# Editing a minibinder against an HTH MarR-type domain-containing protein

Target sequence: MEETPARLTAKPSWLLTQLAVHAHRLSSDGFGEMGARGYHFRILAALDEFGAASQAELGRRCNMDRSDVVAAINELAEQGFVERTPDPDDRRRNMVTLTEAGDRQLRRIDQALDQVQDDLLGPLPAEDRQTLTRLLARLLTHHQRGEHRQPTTRAGRASSLPRSTRSTGGTASGRRMQQ

Starting binder: MSEYEEYVKVHVEFYANSLGKPQMLEIMKEGVANGDYPLIKETLEREENEYIRKKYLAMLEEVAQ

All structures and binding effects here are predicted by computation, not measured in a laboratory.

## Design 1: E to D at position 3, L to M at position 25

Q: The starting binder is the first parent sequence, the best so far. Its E3 and L25 have no steady target contact. What is the expected binding outcome of changing them to D and M?

A: Probably unchanged binding. The binder shifts, but neither new residue engages the target. The parent sequence stays.

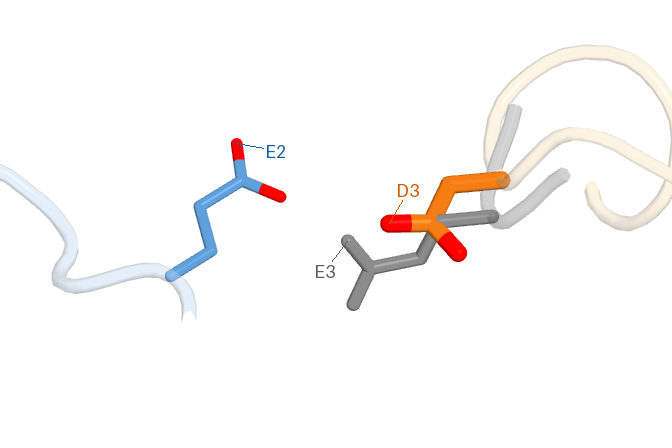
E to D at position 3 near target E2, with the old side chain gray, the new one orange and target residues blue. Throughout, dashed lines are the polar contacts of just the one model drawn; only those that persist from model to model count as bonds in the text.

## Design 2: F to W at position 14

Q: Binder F14, in the first helix, rests against target H24. Should I expect W to boost binding?

A: No, expect no change. W14 keeps that contact, hydrogen-bonds to H24 and reaches target S27 and F31. The site seems to accept a larger ring without rewarding it, and F14 stays.

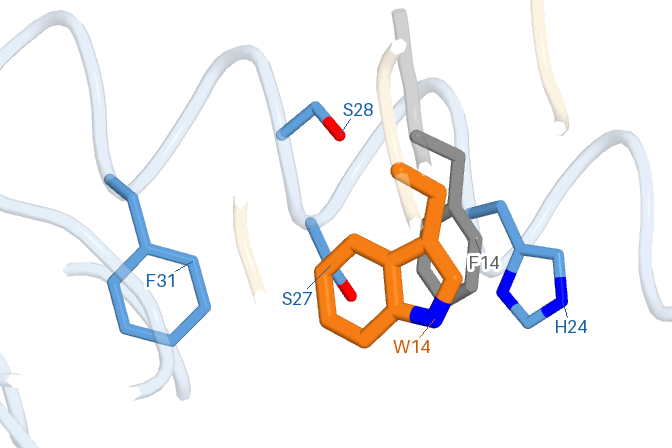
F to W at position 14, with target H24, S27 and F31.

## Design 3: N to F at position 17

Q: Binder N17 lies against target R37 and hydrogen-bonds to the backbone of G38 and Y39. I need a binder at least as good as the parent sequence. Does F clear that bar?

A: No, it is predicted to fall short. F17 touches target S28, F31 and R37, but the hydrogen bonds disappear, including those from the binder's backbone. A small polar residue probably fits this spot better, so N17 stays.

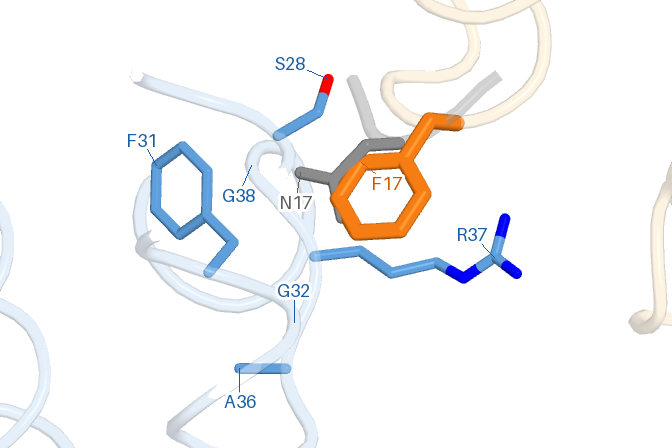
N to F at position 17, with target S28, F31, R37 and G38.

## Design 4: E to W at position 6

Q: Binder E6 forms a salt bridge with target R25. How does W look for binding?

A: Poor; predicted binding deteriorates. W6 lies against target V21, H22 and R25, but this added surface apparently cannot replace the charge pairing. E6 stays.

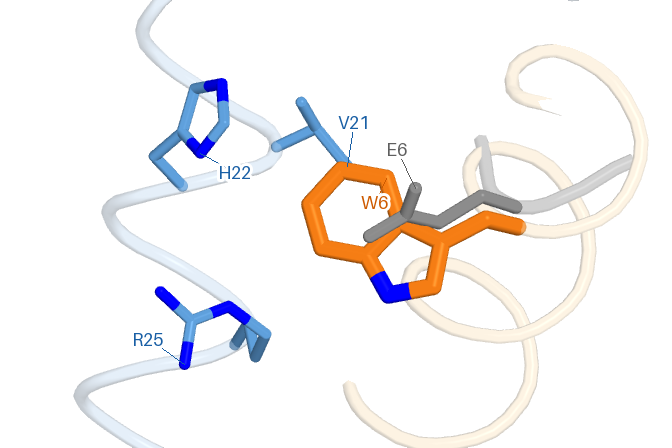
E to W at position 6, with target V21, H22 and R25 and the old binder overlaid on the new pose.

## Design 5: E to R at position 3

Q: Binder E3 has no lasting target partner. Claim: the R variant and the parent sequence bind about equally. True or false?

A: True, about equally in the prediction. R3 finds no partner either, which probably explains why reversing the charge matters so little. The edit is dropped.

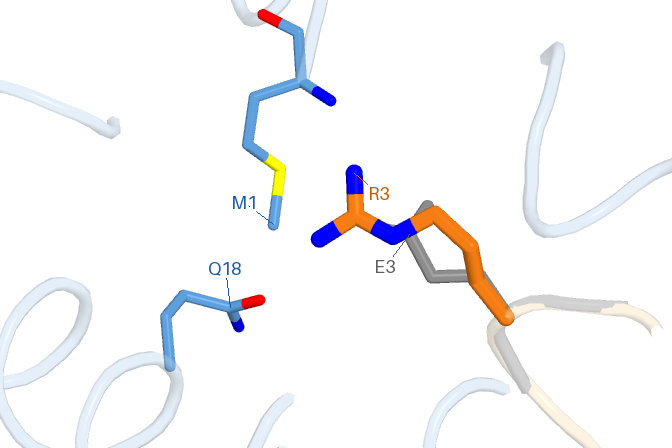
E to R at position 3, with target M1 and Q18 and the old binder overlaid on the new pose.

## Design 6: F to L at position 14, N to D at position 17

Q: Binder F14 touches target H24, while N17 meets R37, G38 and Y39. What is the expected binding outcome of L and D, respectively?

A: Probably greatly diminished binding. L14 still touches H24 and bonds to it through the binder's backbone, while D17 keeps the hydrogen bonds and pairs with R37. However, the binder moves, separating its V10 from target R25 and its H11 from H24. Losing the aromatic ring may unseat the helix, but this design cannot separate the edits. Neither is kept.

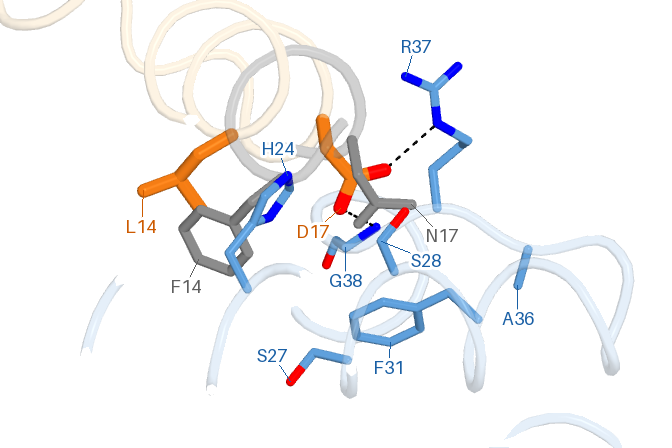
F to L at position 14 and N to D at position 17, with target H24, R37 and G38.

## Design 7: S to Q at position 18

Q: Binder S18 hydrogen-bonds through its backbone to target R42. Should I expect Q to boost binding?

A: Yes, a boost is likely. Q18 retains that bond, adds a side-chain hydrogen bond to R42 and settles against target G38. Its longer polar side chain seems to reach surface that serine cannot. This design becomes the parent sequence.

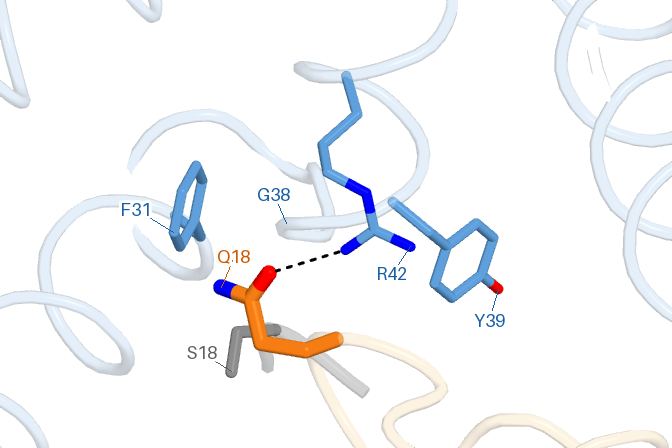
S to Q at position 18, with target G38, Y39 and R42.

## Design 8: N to D at position 17

Q: Binder N17 sits against target R37 and bonds to the G38 and Y39 backbone. Does D give a binder at least as good as the parent sequence?

A: Yes, it is predicted to match it. D17 preserves those contacts and adds a salt bridge to R37. Other changes may offset this: binder Q18 leaves target G38, and binder K21 loses target D65 and approaches the like-charged R42. N17 stays. The result points to L14 as the trouble in design 6, though the parent sequences differ.

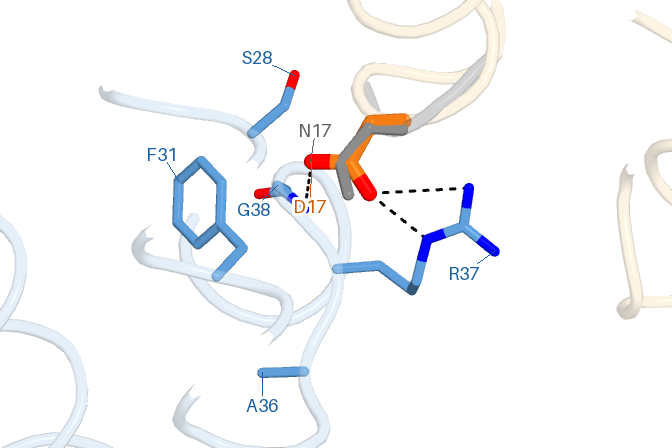
N to D at position 17, with target A36, R37 and G38.

## Design 9: E to H at position 47, I to Y at position 52

Q: Binder E47, in a loop, pairs with target R37, and I52, in the fourth helix, rests on target Y39. How do H at 47 and Y at 52 look for binding?

A: Very poor; predicted binding deteriorates sharply. H47 only grazes R37, which pairs with binder E48 instead. Y52 keeps Y39 and bonds to the backbone of target D68 and A72, but binder N17, L19 and Y51 all lose contacts. The lost charge, the added bulk or both could be responsible. Both edits are dropped.

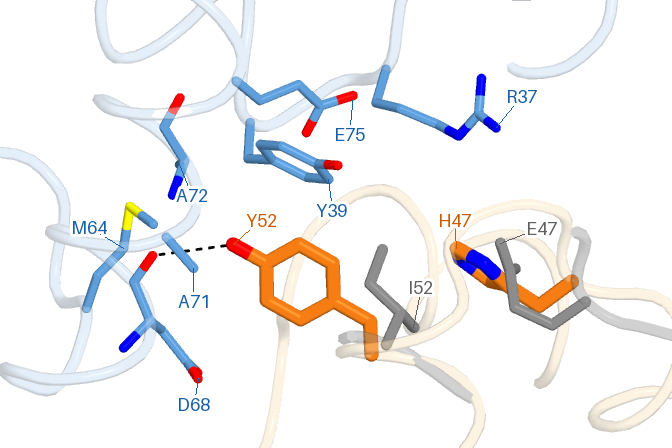
E to H at position 47 and I to Y at position 52, with target R37, Y39, D68 and A72.

## Design 10: Y to F at position 7

Q: Binder Y7 leans on target V21. Claim: the F variant and the parent sequence bind about equally. True or false?

A: True, as modelled. F7 keeps V21 and also meets S160, L161 and P162 near the target's C-terminal end. The hydroxyl appears dispensable and the extra contacts of little value. Y7 stays.

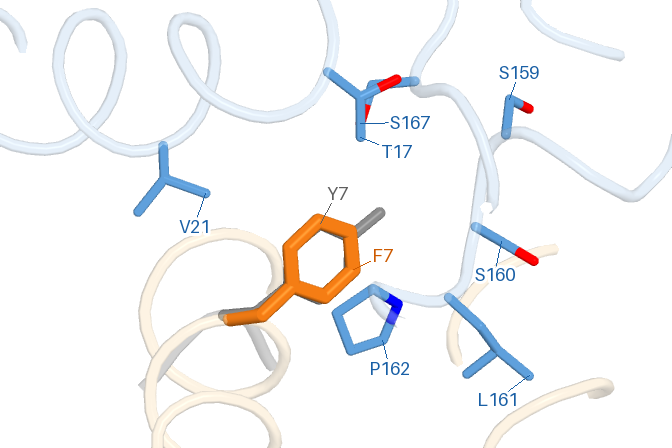
Y to F at position 7, with target V21, S160, L161 and P162.

## Design 11: E to N at position 5, L to W at position 19

Q: Binder E5 has no steady contact, while loop residue L19 nestles against target Y39 and D68. What is the expected binding outcome of N at 5 and W at 19?

A: Probably diminished binding. N5 stays out of contact. W19 additionally reaches target M64 and A72 and hydrogen-bonds to D68, but binder V10 loses target R25 and binder K55 loses target D65. The large ring may displace the binder, although its effect is not isolated. Neither edit is kept.

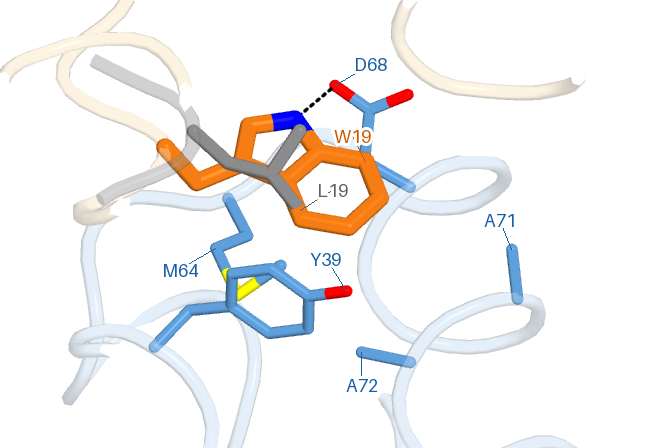
L to W at position 19, with target Y39, M64, D68 and A72.

## Design 12: Y to F at position 51

Q: Binder Y51 lies against target D68 and A71 and hydrogen-bonds to S67 and D68. Should I expect F to boost binding?

A: No, expect a decline. F51 preserves the packing, but without a hydroxyl it loses the hydrogen bonds. This patch seems to need a polar partner, and Y51 stays.

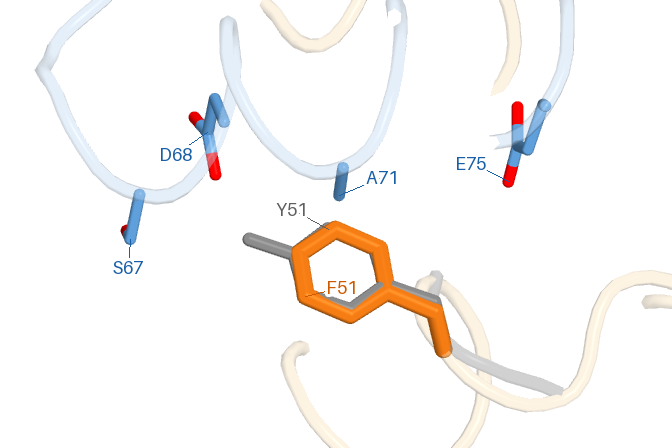
Y to F at position 51, with target S67, D68 and A71.

## Design 13: E to S at position 3

Q: Binder E3 still lacks a steady contact. I need a binder at least as good as the parent sequence. Does S clear that bar?

A: Yes, it matches it in the prediction. S3 also stays clear of the target, so removing the charge seems immaterial. The parent sequence is unchanged.

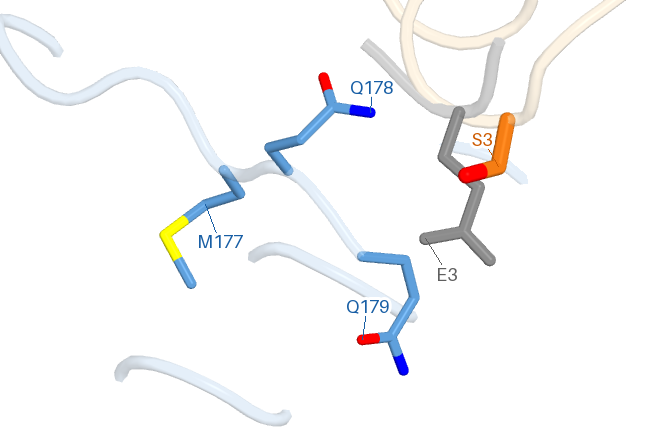
E to S at position 3, with target M177, Q178 and Q179.

## Design 14: Y to M at position 4

Q: Binder Y4 makes no consistent target contact. How does M look for binding?

A: Unremarkable, with predicted binding unchanged. M4 gains no partner. Binder K55 loses its salt bridge to target D65 at no evident cost. Y4 stays.

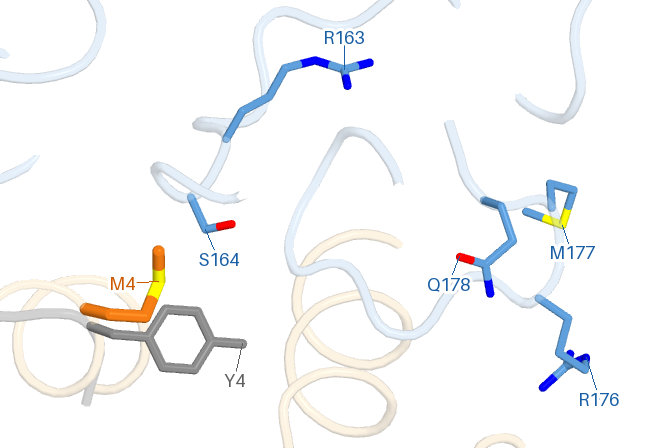
Y to M at position 4, with target R163, S164 and R176.

## Design 15: E to D at position 3

Q: Binder E3, with no regular partner, now becomes D without an accompanying edit. Claim: this variant and the parent sequence bind about equally. True or false?

A: True, they are predicted to bind about equally. The shorter acid has no steady contact either, again suggesting that this position lies outside the interface. E3 stays.

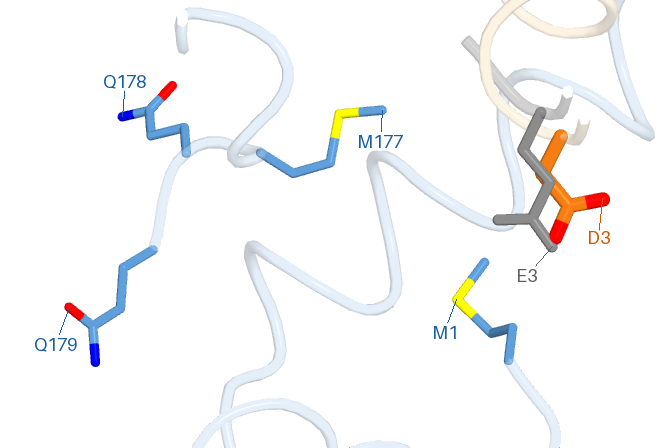
E to D at position 3, with target M1, M177, Q178 and Q179.

## Design 16: G to Y at position 20

Q: Binder G20, in the loop after the first helix, has no steady target contact. What is the expected binding outcome of Y?

A: Probably improved binding. Y20 only brushes target R42, and binder K55 loses target D65, so the contacts do not explain the gain well. Replacing flexible glycine may steady the loop. This design becomes the parent sequence.

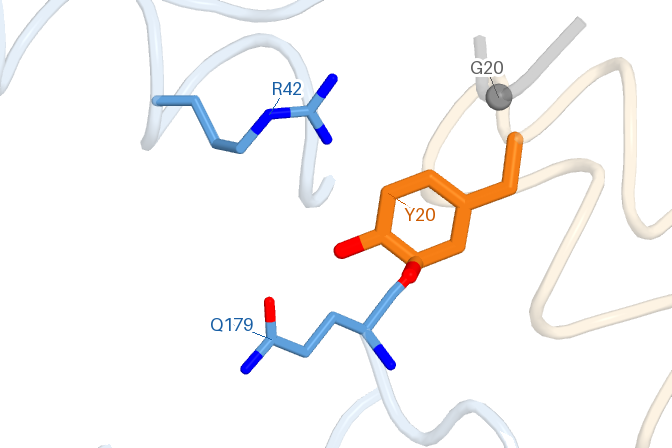
G to Y at position 20, with target R42 and Q179.

## Design 17: N to D at position 17, Y to R at position 51

Q: Binder N17 now touches target R37 and bonds to the G38 backbone. Binder Y51 bonds to target S67 and D68 and touches A71. Should I expect D at 17 with R at 51 to boost binding?

A: Yes, a boost is likely. D17 forms a salt bridge with R37 and restores the backbone bond to target Y39. R51 exchanges tyrosine's hydrogen bonds for a salt bridge with D68 while still touching D68 and A71. Binder K55 regains target D65, though binder N49 loses Y39. Complementary charges plausibly help at both sites. D17 alone makes no difference on an earlier parent sequence, but R51 is never tested alone, so the credit belongs to the pair. Both enter the parent sequence.

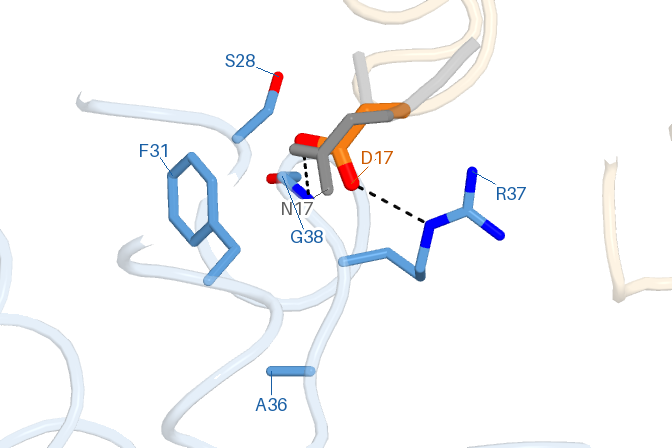
N to D at position 17, with target A36, R37 and G38.

## Design 18: L to G at position 19

Q: Binder L19 sits against target Y39 and D68. I need a binder at least as good as the parent sequence. Does G clear that bar?

A: No, it is predicted to fall far short. G19 scarcely reaches Y39, binder R51 no longer lies snugly against D68, and binder K55 loses target D65. Removing the leucine probably leaves a gap and loosens the loop. L19 stays.

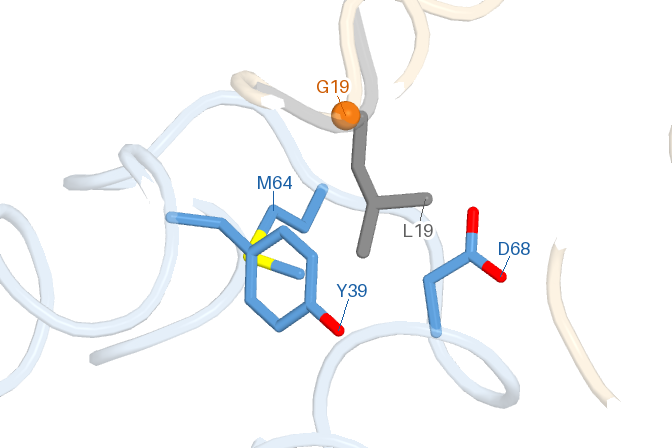
L to G at position 19, with target Y39, M64 and D68.

## The final binder

Design 17 is the best overall: MSEYEEYVKVHVEFYADQLYKPQMLEIMKEGVANGDYPLIKETLEREENERIRKKYLAMLEEVAQ

It carries N to D at position 17, S to Q at position 18, G to Y at position 20 and Y to R at position 51. It is predicted to bind far better than the starting binder, with a confidently modelled interface.

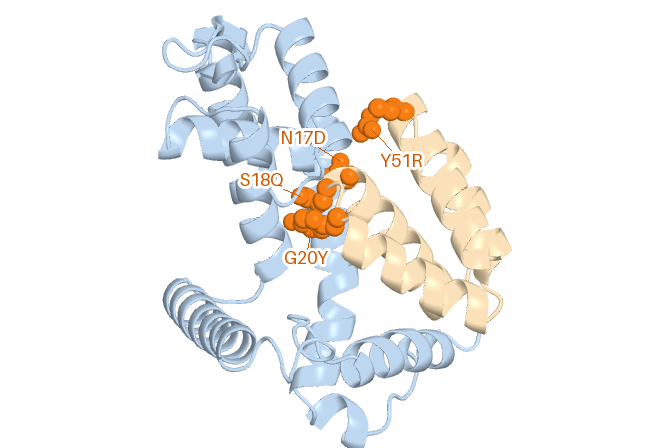
The final complex, with the target pale blue, the binder pale orange and side chains that differ from the start as orange spheres.

## What this target wants from a binder

Along the binder's first helix, the predictions favor an acid at position 6 for target R25 and an aromatic ring at 14 for H24. Binder Y7, V10 and H11 cover target V21, with F also acceptable at 7.

Around target R37 to R42, they favor small, polar D or N at 17, Q at 18, a mid-sized hydrophobic residue at 19 and Y over G at 20. For target D68, position 51 needs a hydrogen-bond donor or a positive charge. Binder K21 and K55 pair with target D65, E47 pairs with R37 and I52 rests on Y39, although none is edited alone. Position 3 tolerates every replacement tried.

The predictions argue against trading polar contacts for hydrophobic rings at 6, 17 or 51, and against glycine at 19. L14, W19, H47 and Y52 also warrant caution, though each appears only alongside another edit.